# Mutating a nanobody against a cyanobacterial DUF29 protein

An arginine sits among the helices of the target, a DUF29 domain-containing protein from Cyanophyceae, in a site it shares with lysines, polar residues and patches of hydrophobic surface. The binder is a 112-residue nanobody. All structures and binding effects described here come from computation, and none has been measured.

Target sequence: DLDNLDLDNLIEELESLGRNDLNKVRSLLRQIIIHILLLEYCQEEHDRNYRHWQGEIIAFRDDLNNSLTNTLKNKLVQELAHIYNVAVKVVVQKTGLASNLFPDNCPYSLEQLFDDNWYPQK

Starting nanobody: EVQLVESGGGLVQAGGSLRLSCVASGIIFENNTMAWYRQPPGNERDWVATILEKHTGYADSVKGRFTVSRDNAKNTLYLQMNSLEPEDTATYYCWDENNDIWGQGTLVTVSS

A model of the two together, with the target as the first chain:
Amino acid sequence: DLDNLDLDNLIEELESLGRNDLNKVRSLLRQIIIHILLLEYCQEEHDRNYRHWQGEIIAFRDDLNNSLTNTLKNKLVQELAHIYNVAVKVVVQKTGLASNLFPDNCPYSLEQLFDDNWYPQK
Amino acid sequence: EVQLVESGGGLVQAGGSLRLSCVASGIIFENNTMAWYRQPPGNERDWVATILEKHTGYADSVKGRFTVSRDNAKNTLYLQMNSLEPEDTATYYCWDENNDIWGQGTLVTVSS
């Protein structure tokens, strides 16, 4: 009975740690998508913004790739559509661009988003 | 059940400082992307600052004057506002980007 109670407490603690890891990779992926959208849709405003946004993407990708596991990747596959929709909302809030300029469905694959060398083409 | 509640707004003279707080309940706060936005009277809501772990970003208009921070143990997001100007007058909102949840806002008035 004590062993079962100890296991239940340990399982709950491990599940809490897993939720924190998932929240971290969700946040990082959304920031990557936000900045990729800024690069693709807002790059003509300023050269300095373009380089700044690339620098942010590099930092976010480094943290994301150091945090990913296969389990977390699978969860992100399931959540990509929602993460993209919130990313568009953030971009609209930051830029004032009309929301209908952005695709309804995420135009980027997770492989592209995770790839340190990939950026949207001009 | 899920709430963000801002506090710390008020009237302050130009050049002064305020610290805003945003307390989160009913959500997982740790490792969420949190942000501050502001809505000047009669205007659209503008982004102010974003924080995710060690990463912070600021609107050009507040860089060097405002500092966003968080205390995960208290589920609280902060905005330290220094060298306030009349143009900083606005209702300030916190936003949980992960969950798309906004607080009710706290009014900041900067008098000249």

Numbering runs sequentially along each chain rather than following an antibody scheme. In the starting model, CDR1 lies by the target's Asn20 and Lys24, CDR2 by its Leu28 and Phe60, and CDR3 by its Arg30 and Val90. Each round mutates the parent, meaning the best design so far, and is compared with it.

## Round 1: aspartate in place of Thr50

Aspartate in place of the binder's Thr50 improves predicted binding. This CDR2 threonine only grazes the target's Lys94, whereas aspartate forms a salt bridge with it. The gain probably comes from giving a nearby positive charge a partner. Asp50 joins the parent.

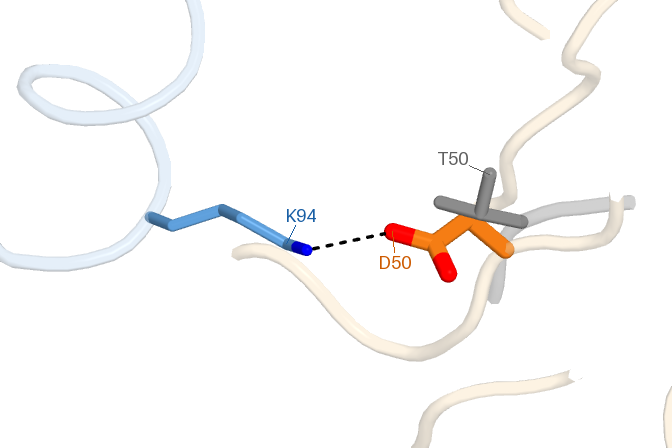
Aspartate in place of Thr50 near the target's Lys94, with the old side chain gray, the new one orange and target residues blue. Throughout, dashed lines are the polar contacts of just the one model drawn; only those that persist from model to model count as bonds in the text.

## Round 2: valine in place of Leu52

With valine in place of Leu52, also in CDR2, the design ranks far worse. Leucine rests against the target's Ser27 and Leu28, while valine meets Gln31 and Phe60 instead. Both side chains are hydrophobic, so the shorter, beta-branched shape seems to be the problem. The parent keeps leucine.

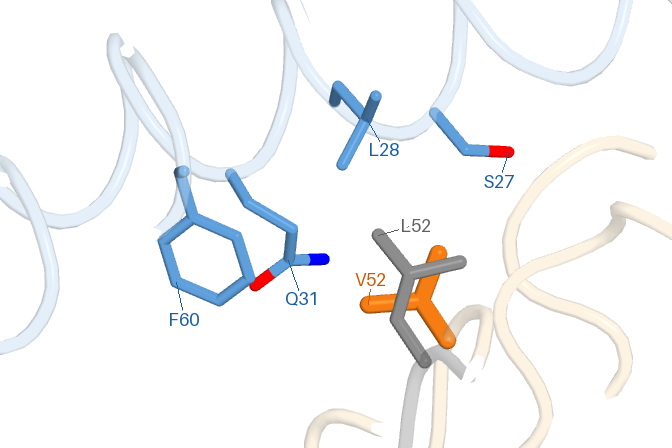
Valine in place of Leu52, with the target's Ser27, Leu28, Gln31 and Phe60.

## Round 3: arginine in place of Leu52

Arginine in place of the binder's Leu52 is predicted to weaken binding greatly. Leucine's seat on the target's Ser27 and Leu28 gives way to a model too uncertain to read contacts from. A long, charged side chain plausibly suits this partly hydrophobic spot poorly, and the mutation is dropped.

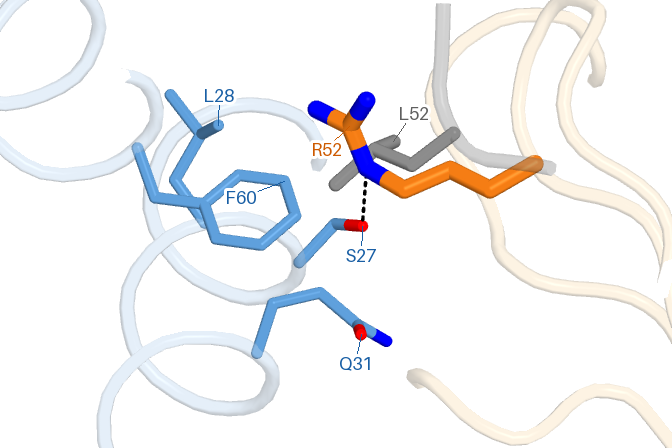
Arginine in place of Leu52, with the target's Ser27, Leu28, Gln31 and Phe60.

## Round 4: tyrosine in place of Leu52

Predicted binding is sharply reduced by tyrosine in place of Leu52. The ring still touches the target's Ser27 and Leu28, but its CDR2 neighbors suffer. The binder's Glu53 loses its salt bridge to the target's Lys24, and the binder's His55 loses both its contact with Ala59 and its hydrogen bond to Asp63. The added bulk appears to displace the loop, so leucine stays.

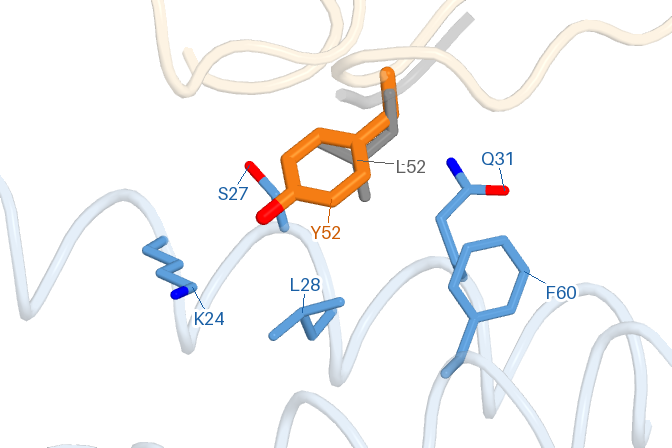
Tyrosine in place of Leu52, with the target's Lys24, Ser27, Leu28, Gln31 and Phe60.

## Round 5: aspartate in place of Glu97

Aspartate in place of Glu97, in CDR3, is predicted to strengthen binding. Glutamate forms a salt bridge with the target's Arg30, hydrogen-bonds to Gln31 and touches Val90. Aspartate gives up Gln31 and Val90 but keeps the bridge, adding a hydrogen bond to Ser27 and a backbone hydrogen bond to Arg30.

Elsewhere, the binder's Thr33 gains a backbone hydrogen bond to the target's Ser27 and the binder's Trp95 reaches Val86, though the bond from the binder's Asn32 to Asn23 goes. The shorter acid may let the loops settle closer to the helices. Asp97 is carried forward.

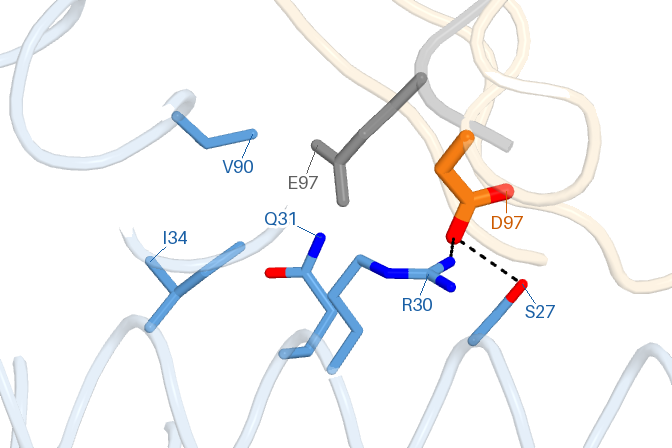
Aspartate in place of Glu97, with the target's Ser27, Arg30, Gln31, Ile34 and Val90.

## Round 6: leucine in place of Glu53

The design ranks better with leucine in place of Glu53. This CDR2 glutamate pairs with the target's Lys24 but also sits close to the like charge of Asp63. Leucine trades the salt bridge for nonpolar contact with Lys24 and Leu28. Relief of repulsion and better packing may both contribute, and this round cannot separate them. The parent now carries Asp50, Leu53 and Asp97.

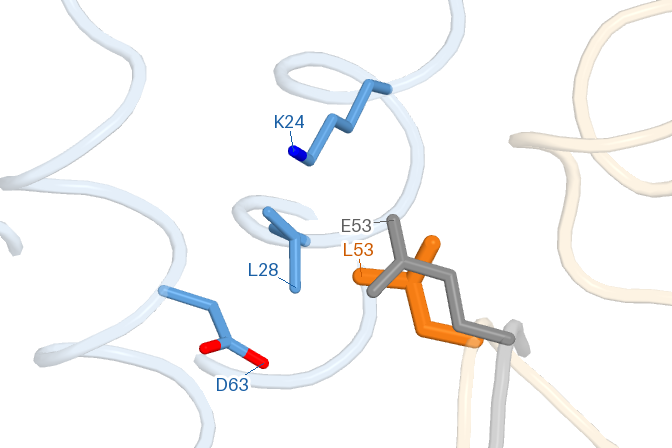
Leucine in place of Glu53, with the target's Lys24, Leu28 and Asp63.

## Round 7: threonine in place of Asp50

Threonine in place of the binder's Asp50, a return to the starting residue, makes the design rank far worse. The salt bridge to the target's Lys94 shrinks to a glancing contact, and the binder's Leu52 and Trp95 lose touch with Phe60 and Val86, respectively. The charge pair seems to help seat the wider interface. Asp50 remains.

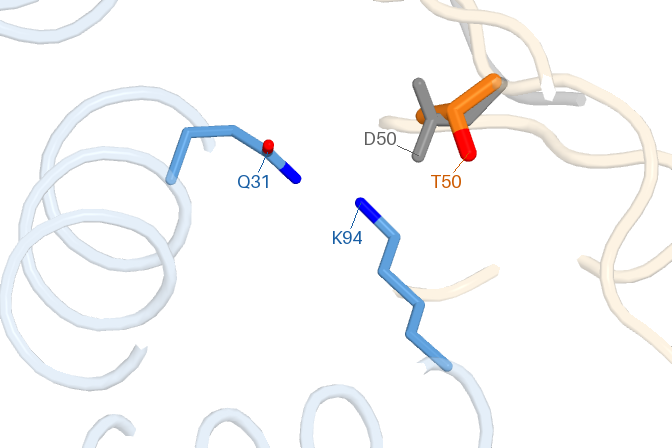
Threonine in place of Asp50, with the target's Gln31 and Lys94.

## Round 8: phenylalanine in place of Leu52

Phenylalanine in place of the binder's Leu52 reduces predicted binding. In this parent, leucine touches the target's Ser27, Leu28 and Phe60, and the ring keeps these while adding Gln31. However, the binder's Leu53 comes away from Lys24 and Leu28, and its His55 leaves Ala59, although it finds a hydrogen bond to the target's Glu56. As with tyrosine, a ring seems to be accommodated at its neighbors' expense. Leucine is retained.

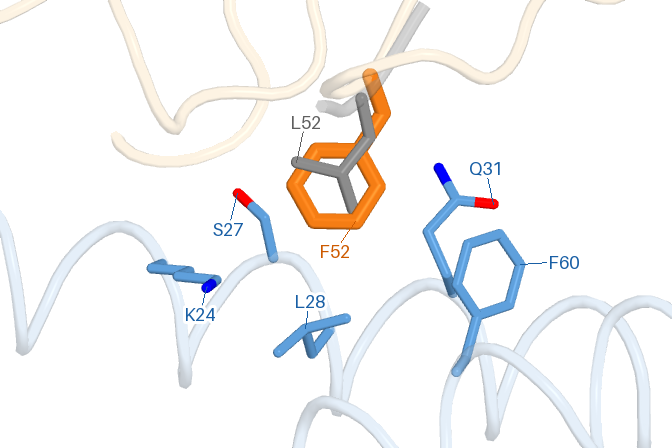
Phenylalanine in place of Leu52, with the target's Lys24, Ser27, Leu28, Gln31 and Phe60.

## Round 9: histidine in place of Thr33

Histidine in place of Thr33, in CDR1, is predicted to weaken binding considerably. Threonine's backbone hydrogen bond to the target's Ser27 is exchanged for a hydrogen bond and packing with Gln31. The binder's Asp97 also loses its bond to Ser27, and its Tyr37 the bond to Gln93. The larger side chain may hold the surfaces apart, and the parent keeps threonine.

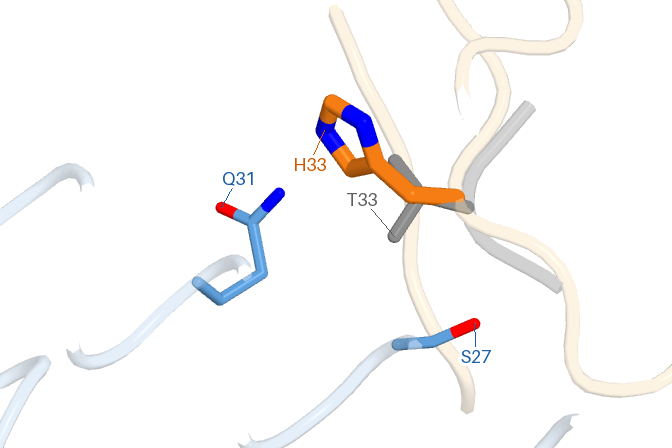
Histidine in place of Thr33, with the target's Ser27 and Gln31.

## Round 10: tyrosine in place of Asn31

With tyrosine in place of Asn31 in CDR1, the design ranks worse. Asparagine hydrogen-bonds to both the backbone and side chain of the target's Asn20. Tyrosine merely leans on that residue, while keeping contact with Lys24 and making a backbone hydrogen bond to Ser27. This apparently does not repay the lost amide bonds, so Asn31 stays.

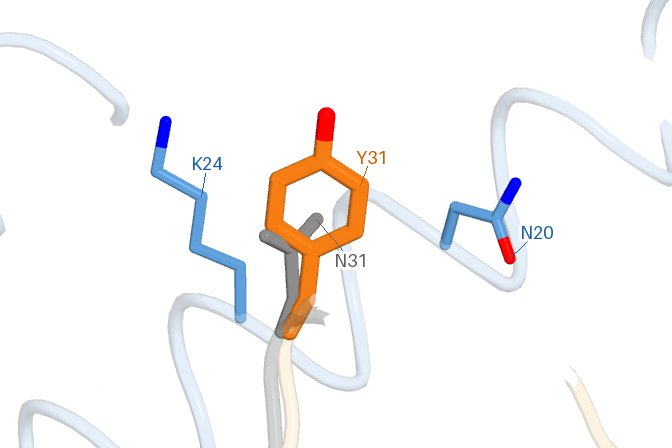
Tyrosine in place of Asn31, with the target's Asn20 and Lys24.

## Round 11: glutamate in place of Asp97

Predicted binding is reduced when glutamate goes back in place of the binder's Asp97. The salt bridge to the target's Arg30 survives and the Gln31 and Val90 contacts return, but aspartate's bond to Ser27 and its backbone bond to Arg30 disappear. The binder's Thr33 and Trp95 also lose what they gained in round 5. With charge held constant, length is the likely cause, and aspartate is kept.

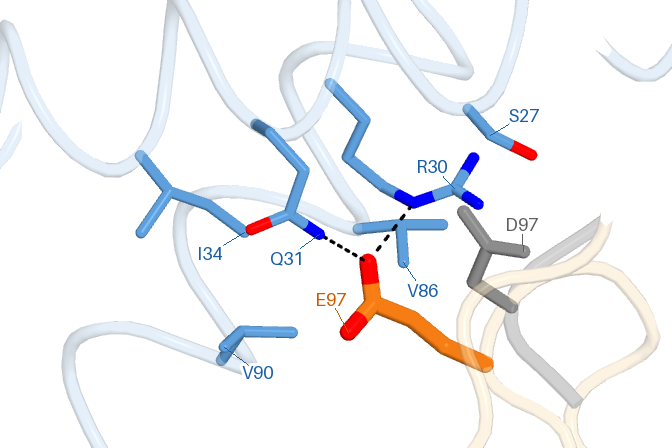
Glutamate in place of Asp97, with the target's Ser27, Arg30, Gln31, Ile34, Val86 and Val90.

## Round 12: serine in place of Asp97

Serine in place of the binder's Asp97 ranks far worse. Aspartate's salt bridge and its network with the target's Ser27 and Arg30 dwindle to hydrogen bonding with Arg30 alone, and the binder's Asn98 slips off Arg26. A short, polar side chain does not seem to be enough here. The parent stands.

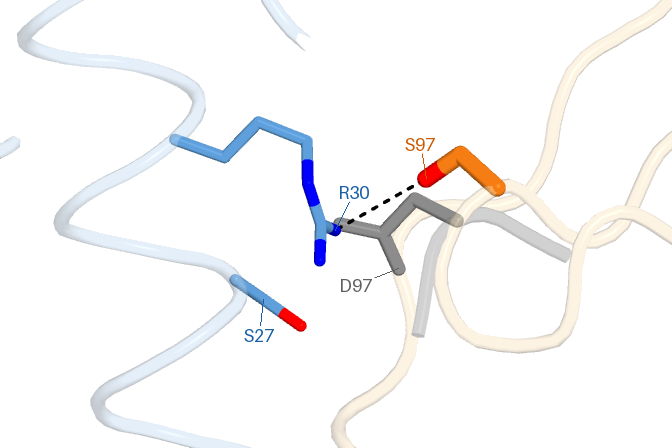
Serine in place of Asp97, with the target's Ser27 and Arg30.

## Round 13: tyrosine in place of Asp100

A large reduction in predicted binding follows from tyrosine in place of Asp100, in CDR3. Aspartate forms a salt bridge with the target's Lys89, whereas the ring lies against Lys89 and Val86. The binder's Trp95 loses Val86, and its Tyr37 no longer hydrogen-bonds to Gln93. The new packing looks like a poor substitute for the charge pair, so Asp100 remains.

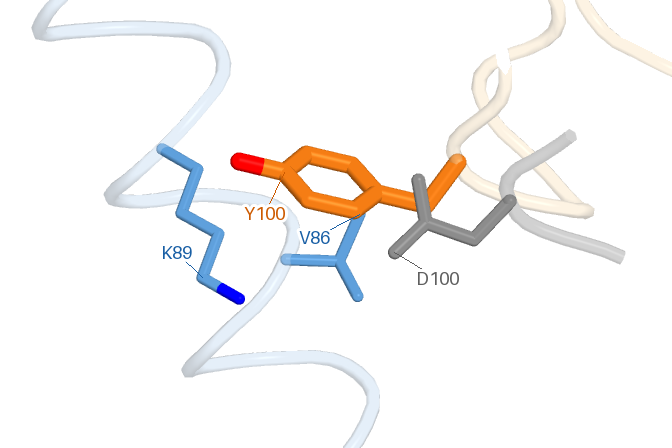
Tyrosine in place of Asp100, with the target's Val86 and Lys89.

## Round 14: phenylalanine in place of Asn98

Phenylalanine in place of Asn98, in CDR3, is predicted to weaken binding severely. Asparagine hydrogen-bonds to the target's Ser27, Arg30 and the backbone of Asn23 while resting on Arg26. The ring touches Arg26 and Arg30 but has no polar group to replace those bonds, which probably explains the loss. The binder's Thr33 and Asp97 also let go of Ser27. The mutation is not kept.

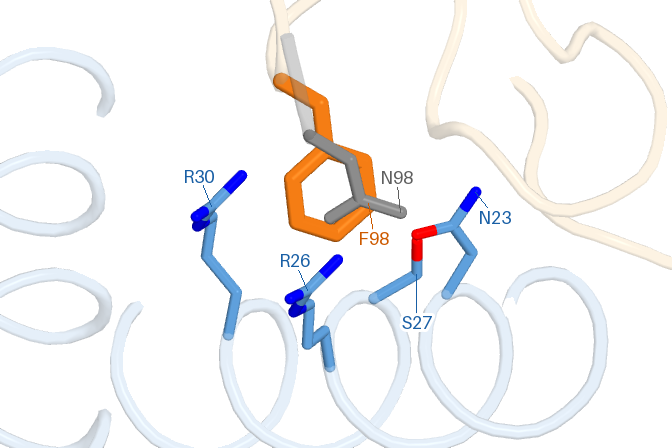
Phenylalanine in place of Asn98, with the target's Asn23, Arg26, Ser27 and Arg30.

## Round 15: aspartate in place of Asn98

The design ranks far worse with aspartate in place of the binder's Asn98. The acid gains a salt bridge with the target's Arg26 but forfeits the hydrogen bonds to Asn23, Ser27 and Arg30. An amide can both donate and accept hydrogen bonds, while a carboxylate only accepts, and that difference may outweigh the favorable charge. Asn98 stays.

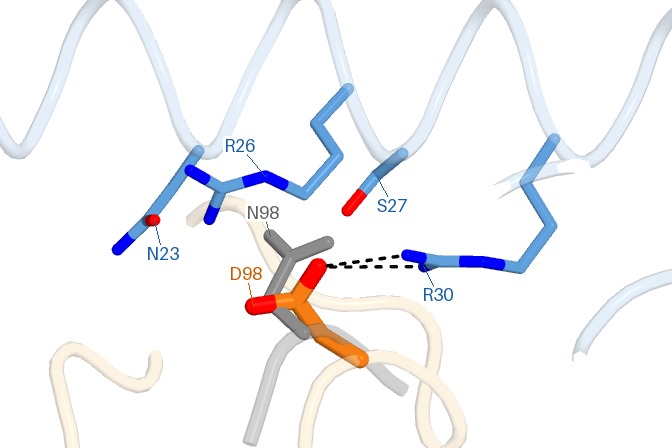
Aspartate in place of Asn98, with the target's Asn23, Arg26, Ser27 and Arg30.

## Round 16: asparagine in place of Asp97

Asparagine in place of the binder's Asp97 greatly reduces predicted binding. It hydrogen-bonds to the target's Arg30, but the salt bridge and the bond to Ser27 are gone, and the binder's Thr33, Leu52 and Trp95 each lose a contact. Since the two side chains are nearly the same shape, the result points to a need for negative charge. The parent is unchanged.

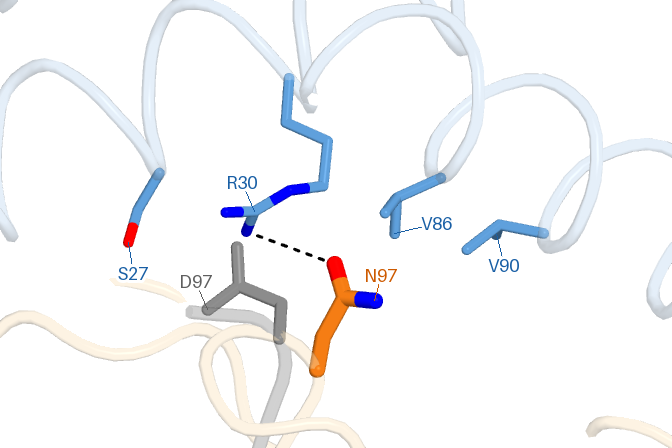
Asparagine in place of Asp97, with the target's Ser27, Arg30, Val86 and Val90.

## The best design

The best design is the parent from round 6, with aspartate in place of Thr50, leucine in place of Glu53 and aspartate in place of Glu97. It ranks far better than the start, and its interface is predicted with confidence.

Final nanobody: EVQLVESGGGLVQAGGSLRLSCVASGIIFENNTMAWYRQPPGNERDWVADILLKHTGYADSVKGRFTVSRDNAKNTLYLQMNSLEPEDTATYYCWDDNNDIWGQGTLVTVSS

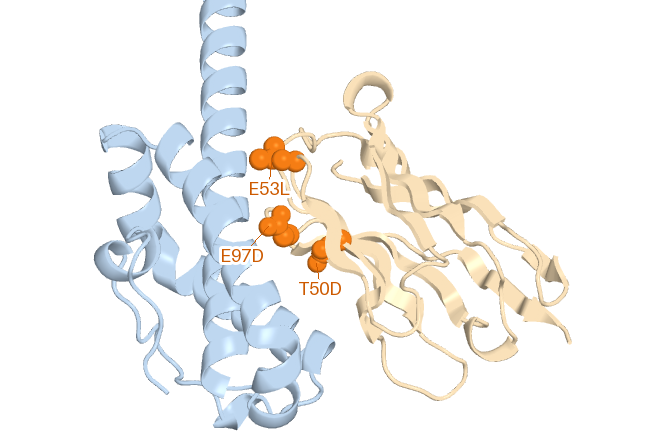
The whole final complex, with the target pale blue, the binder pale orange and the side chains that differ from the start as orange spheres.

## What this target wants from a binder

The predictions favor aspartates at binder positions 50, 97 and 100, facing the target's Lys94, Arg30 and Lys89. At 97, both charge and length appear to count: glutamate ranks worse, and neutral side chains far worse. Binder positions 31 and 98 favor asparagine, whose amide bonds to the target's Asn20 from the first and to Asn23, Ser27 and Arg30 from the second. Position 33 favors threonine over the larger histidine.

Over the target's Leu28, the predictions favor leucine at binder positions 52 and 53, with 52 preferring it to smaller, aromatic and charged alternatives. The binder's Tyr37, Trp47, His55 and Trp95 also contribute contacts in the model, though no mutation tests them.

The predictions argue against rings at binder positions 31, 33, 52, 98 and 100, and against adding acids simply because the site is basic. At 53, beside the target's Asp63, and at 98, within a hydrogen-bond network, a neutral residue ranks better even though an acid can form a salt bridge.